Interviewer: What surface does this nanobody cover on its target, a DUF3343 domain-containing protein from Clostridium?

Designer: One face of a helix, the neighbouring strands and loops, and the C-terminal tail, where hydrophobic side chains lie among charged ones. All structures and outcomes here are computed predictions, not laboratory measurements.

Interviewer: The target sequence is: METYENEFIIVFQSYNQAMLLYSELIKMGCKVQMVSTPCNLTKGCSQSITFSTIDIRKIIDALENNNMKVAGIYKIIKNNNYVNYIPIQRA

The starting nanobody is: QVQLAESGGGLVQPGGSLRLSCSASGGVNRIILMGWYRQAPGKQRELVASILAIDDDETNYADSVKGRFTISRDNVEKRVYLEMNNLKPEDTAVYYCNALLLYRSYWGQGTQVTVSS

Numbering runs sequentially along each chain, without an antibody scheme. Each round modifies the incumbent, the best design so far. How does the binder substitution L102I, in CDR3, fare?

Designer: It scores below the starting design. Leucine rests against the target's Q89, while isoleucine leaves no reliably modelled complex. Branching nearer the backbone may suit this loop poorly, but there are no new contacts to check that against.

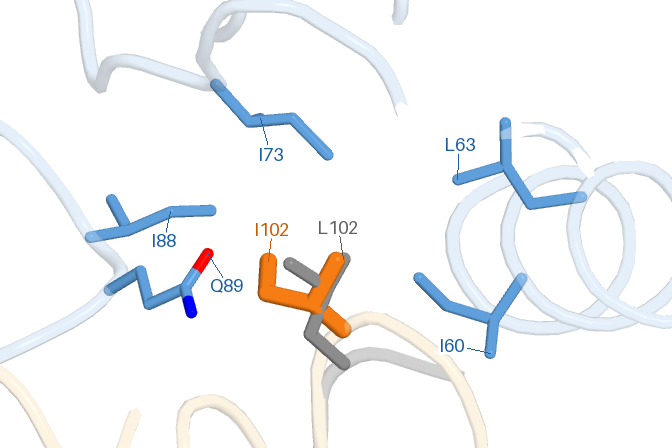
L102I near target I60, L63, I73, I88 and Q89, with the old side chain gray, the new one orange and target residues blue. In every panel, a dashed line is a polar contact in that particular model; some don't hold up in repeat predictions, and the text doesn't count them.

Interviewer: And next door, L101R?

Designer: That is predicted to be harmful. Leucine only grazes target I60, yet with arginine the binder has no dependable placement. So faint a contact does not explain the result.

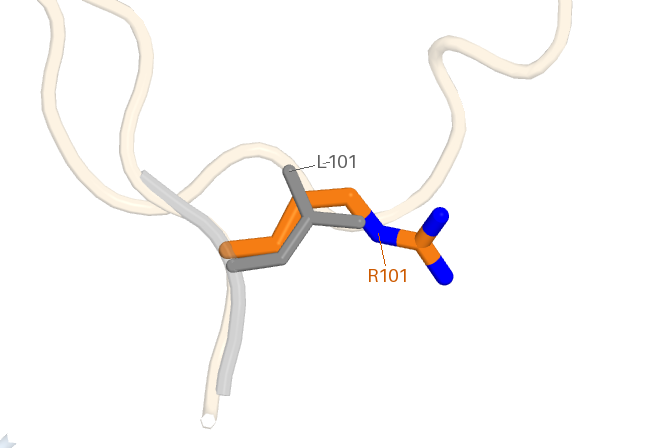
L101R, with no target residue close enough to draw.

Interviewer: What about R30Y/E58A, in CDR1 and CDR2?

Designer: The pair is superior by the score and becomes the incumbent. Arginine 30 meets target Q89, whereas tyrosine spreads over Q89, R90 and A91. Alanine 58 gives up glutamate's salt bridge to target K75 but also ends its closeness to the negative E7, and binder D55 now pairs with K75. Broader packing or less repulsion could account for the gain.

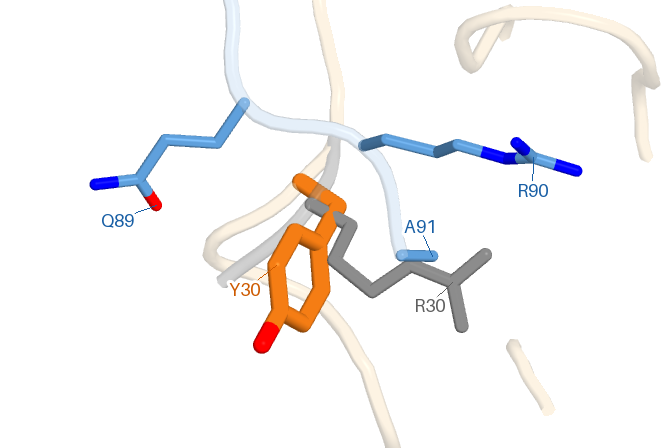
R30Y beside target Q89, R90 and A91.

Interviewer: How does S50N/L100R, in CDR2 and CDR3, compare?

Designer: It scores above the incumbent, and both substitutions carry forward. Serine 50 has no stable partner, but asparagine hydrogen-bonds to target R57. Leucine 100 lies against target I56, R57 and I60; arginine keeps I60 and reaches E64 for a salt bridge. Both new polar contacts suit this charged helix, though the binder also shifts position, so the credit cannot be divided.

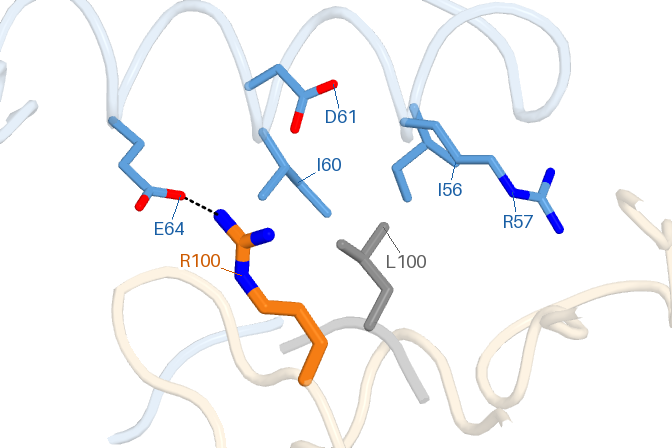
L100R among target I56, R57, I60, D61 and E64.

Interviewer: What happens with Y30R/L33D in CDR1?

Designer: It is inferior by the score. Aspartate 33 turns leucine's packing against target R57 into a salt bridge. However, arginine 30 loses tyrosine's contacts with target I88, Q89 and R90, and puts a positive charge near R90. That loss may outweigh the bridge, or the aspartate may itself be a liability.

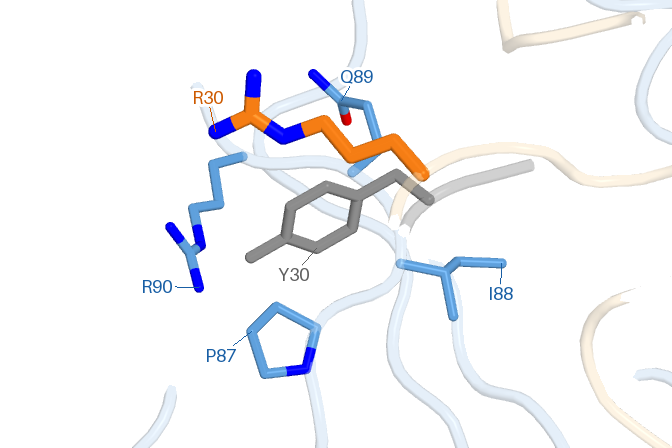
Y30R beside target P87, I88, Q89 and R90.

Interviewer: And I32V/L101H, in CDR1 and CDR3?

Designer: That scores far below the incumbent. Isoleucine 32 spans target I56 and I60, while the shorter valine reaches only I60. Neither leucine nor histidine at 101 holds a lasting contact. Thinner hydrophobic packing is a plausible cause, but 101 also proves sensitive in the L101R round.

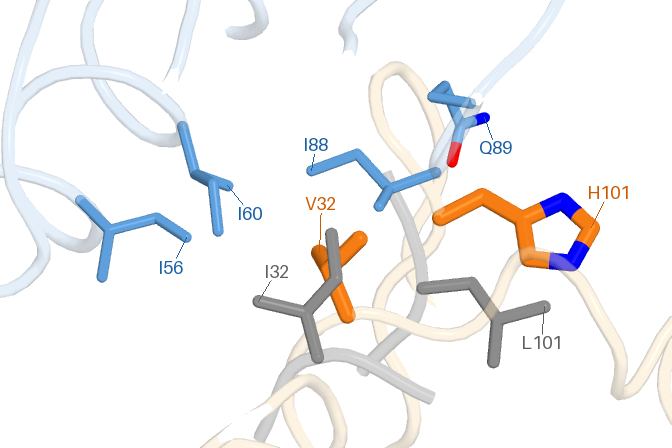
I32V/L101H with target I56, I60, I88 and Q89.

Interviewer: What does D55T do in CDR2?

Designer: It is predicted to be harmless but no help, so the incumbent stays. Aspartate touches target F8 and T53 and pairs with K75, while sitting near E7. Threonine keeps only the T53 contact. The lost attraction and the relieved repulsion may roughly cancel.

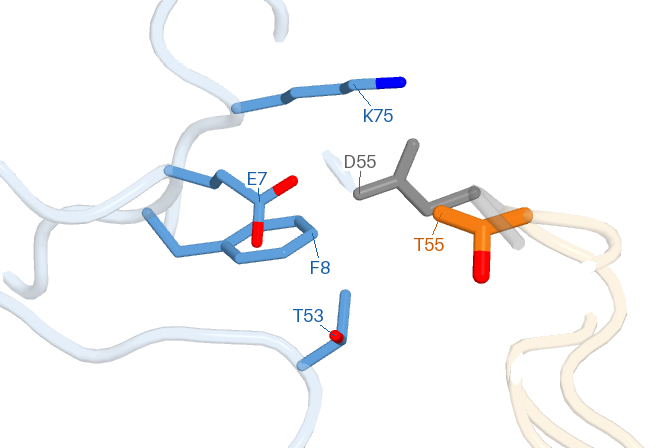
D55T near target E7, F8, T53 and K75.

Interviewer: And L52T, in the same loop?

Designer: This one is predicted to be helpful and is kept. Leucine presses against target T53 and I56, whereas threonine just brushes those and R57. The hydrogen bond to T53 also passes from binder D56 to D55. A smaller side chain may let the loop settle better, though the contacts alone do not show why.

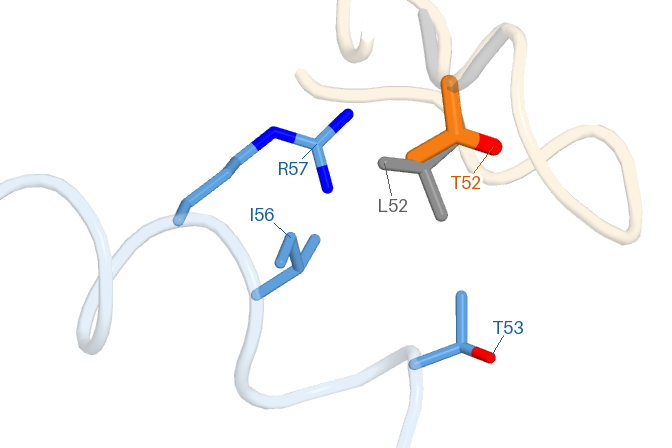
L52T beside target T53, I56 and R57.

Interviewer: Staying in CDR2, what about T52A/T59S?

Designer: The pair scores below the incumbent. Alanine 52 loses threonine's light touch on target I56, and position 59 skims R57 with either side chain. Shrinking 52 may have a limit, but these small differences offer no firm explanation.

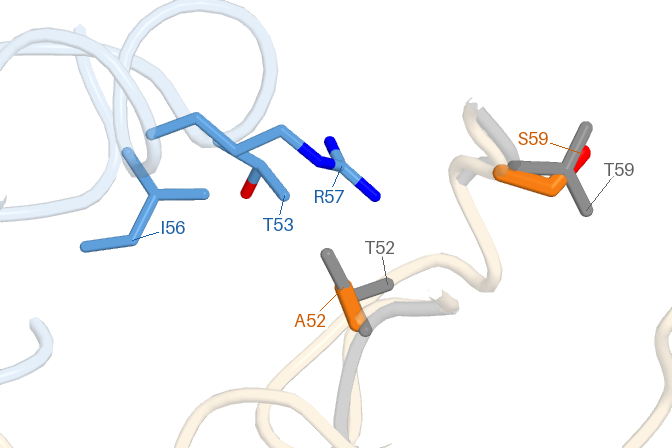
T52A/T59S near target T53, I56 and R57.

Interviewer: How does A58R/L102Y come out?

Designer: It is far inferior by the score. Arginine 58 keeps alanine's backbone hydrogen bond to target R57 and adds contacts with T53 and I54. Leucine 102 now nestles among target L63, I73 and Q89, and tyrosine extends that to K69 and V70. Yet binder Y103 loses its hydrogen bond to the V70 backbone, and D55 loses its own to T53. The bulkier residues may be displacing useful neighbours.

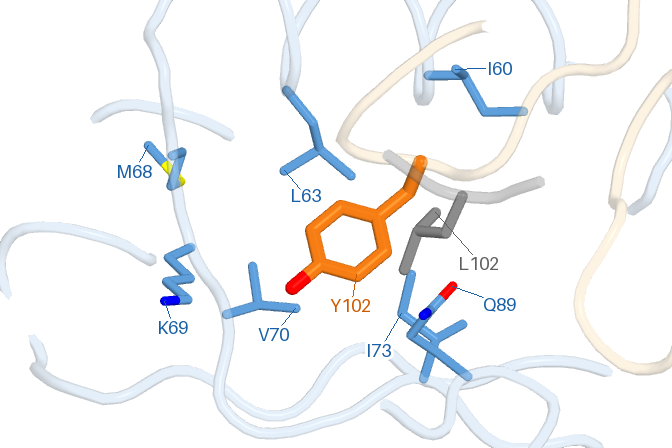
L102Y among target I60, L63, M68, K69, V70, I73 and Q89.

Interviewer: What is the outcome of N50Q/Y103H?

Designer: It is predicted to be very harmful. In the incumbent, N50 hydrogen-bonds to target R57, and Y103 lies along K69 while bonding to the V70 backbone. The variant yields no trustworthy arrangement. Glutamine is longer and histidine shorter, so either could miss its partner.

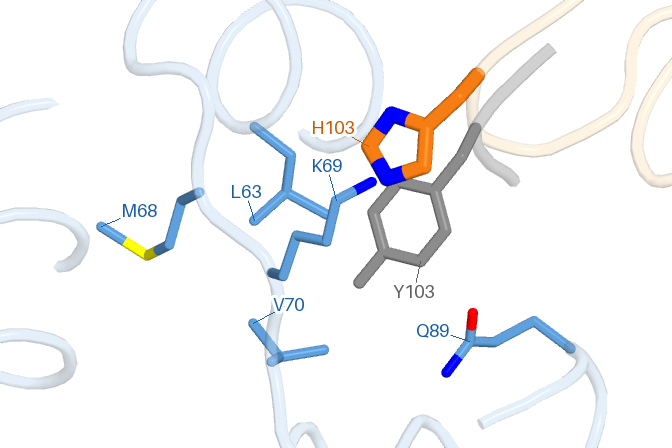
Y103H near target L63, M68, K69, V70 and Q89.

Interviewer: And Y103F alone?

Designer: Phenylalanine scores far below tyrosine. The V70 hydrogen bond and K69 packing both disappear, leaving the ring in glancing contact with target L63 and M68. Since the substitution removes only a hydroxyl, that group probably anchors the ring to the target's backbone.

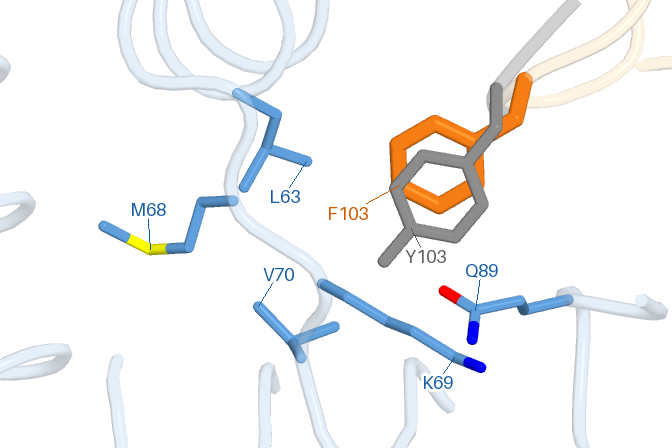
Y103F near target L63, M68, K69, V70 and Q89.

Interviewer: Back in CDR2, what about I51V?

Designer: It is about level by the score and is not adopted. Both side chains make only marginal contact with target R57, so the extra carbon seems to contribute little.

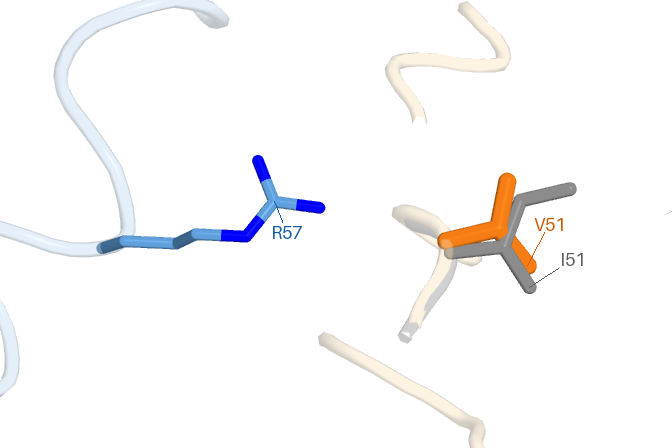
I51V beside target R57.

Interviewer: How does D55T/A58D fare?

Designer: It scores above the incumbent and replaces it. Aspartate 58 retains the backbone hydrogen bond to target R57, adds a salt bridge to it and leans on T53. Threonine 55 drops the K75 bridge and the E7 repulsion, keeps the T53 hydrogen bond and touches F8. Binder I54 also gains a backbone hydrogen bond to K75. D55T alone is neutral in the earlier round, which points toward D58, but that design lacks L52T, so the substitutions may cooperate.

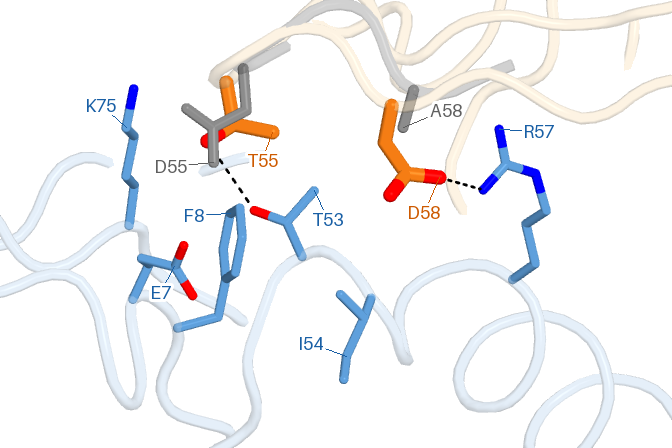
D55T/A58D among target E7, F8, T53, I54, R57 and K75.

Interviewer: What about I54H/T55E?

Designer: That pair is far inferior by the score. Binder I54 fits among target F8, I56 and I88; histidine merely grazes I88 and loses the backbone bond to K75. Glutamate 55 forms a salt bridge with K75 but gives up threonine's F8 and T53 contacts. The charge pair apparently cannot make up for uncovering this hydrophobic patch.

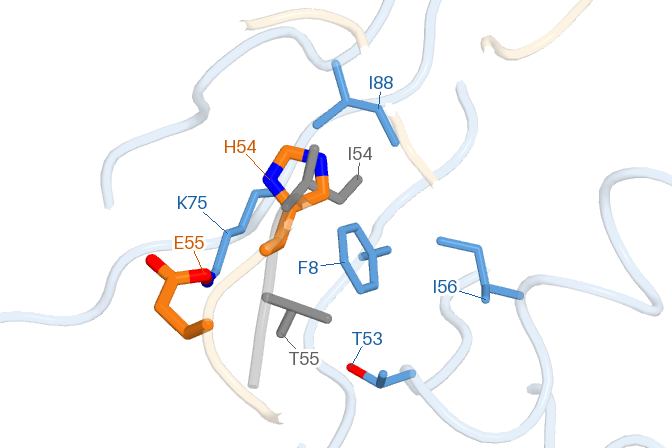
I54H/T55E near target F8, T53, I56, K75 and I88.

Interviewer: And I32N/I51L?

Designer: It scores far below the incumbent. I32 covers target I56 and I60, and I51 lightly meets R57, but the variant has no credible docked position. A polar amide facing two isoleucines is the likelier problem, since 51 tolerates valine, though leucine there is not tested separately.

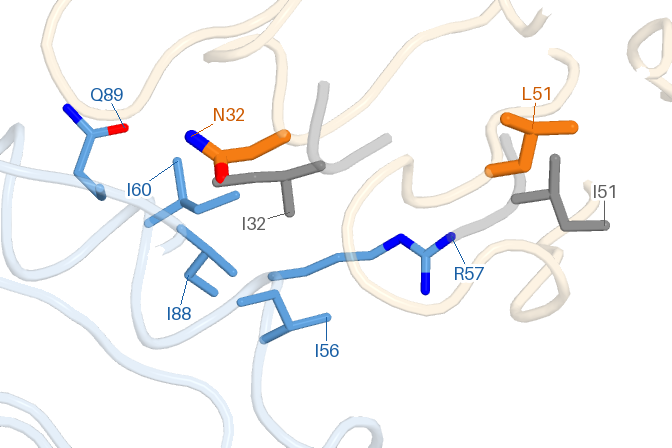
I32N/I51L with target I56, R57, I60, I88 and Q89.

Interviewer: Which design is best overall?

Designer: The one carrying R30Y/S50N/L52T/D55T/E58D/L100R relative to the start. It scores far above the original, and its interface is predicted with confidence.

Its sequence is: QVQLAESGGGLVQPGGSLRLSCSASGGVNYIILMGWYRQAPGKQRELVANITAITDDDTNYADSVKGRFTISRDNVEKRVYLEMNNLKPEDTAVYYCNARLLYRSYWGQGTQVTVSS

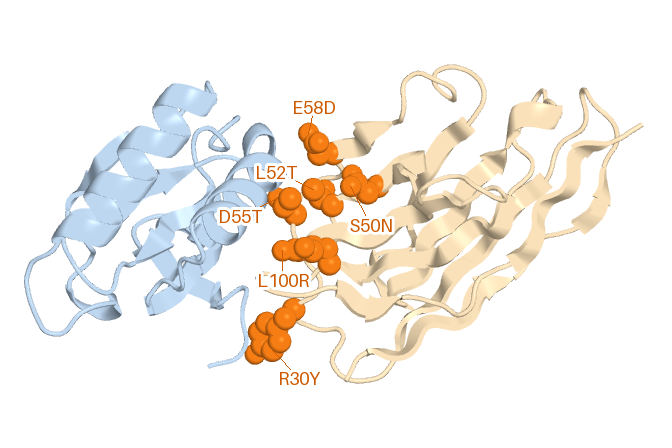
The whole final complex, with the target pale blue, the binder pale orange and side chains that differ from the start as orange spheres.

Interviewer: So what does this target want from a binder?

Designer: The predictions favor aliphatic side chains over its hydrophobic surface: binder I32 against target I56 and I60, I54 against F8, I56 and I88, and L102 against L63 and I73. They favor tyrosine at 30 along the target's tail, and at 103 for the hydrogen bond to the V70 backbone, the clearest single requirement. The helix's charges are met by binder N50 and D58 at target R57, and by R100 at E64, while compact threonines suit 52 and 55 near target T53.

The predictions disfavor phenylalanine at 103, isoleucine at 102 and arginine at 101. Paired substitutions also caution against smaller or polar residues at 32, histidine at 54, extra bulk at 58 and 102, and giving up packing to gain a salt bridge.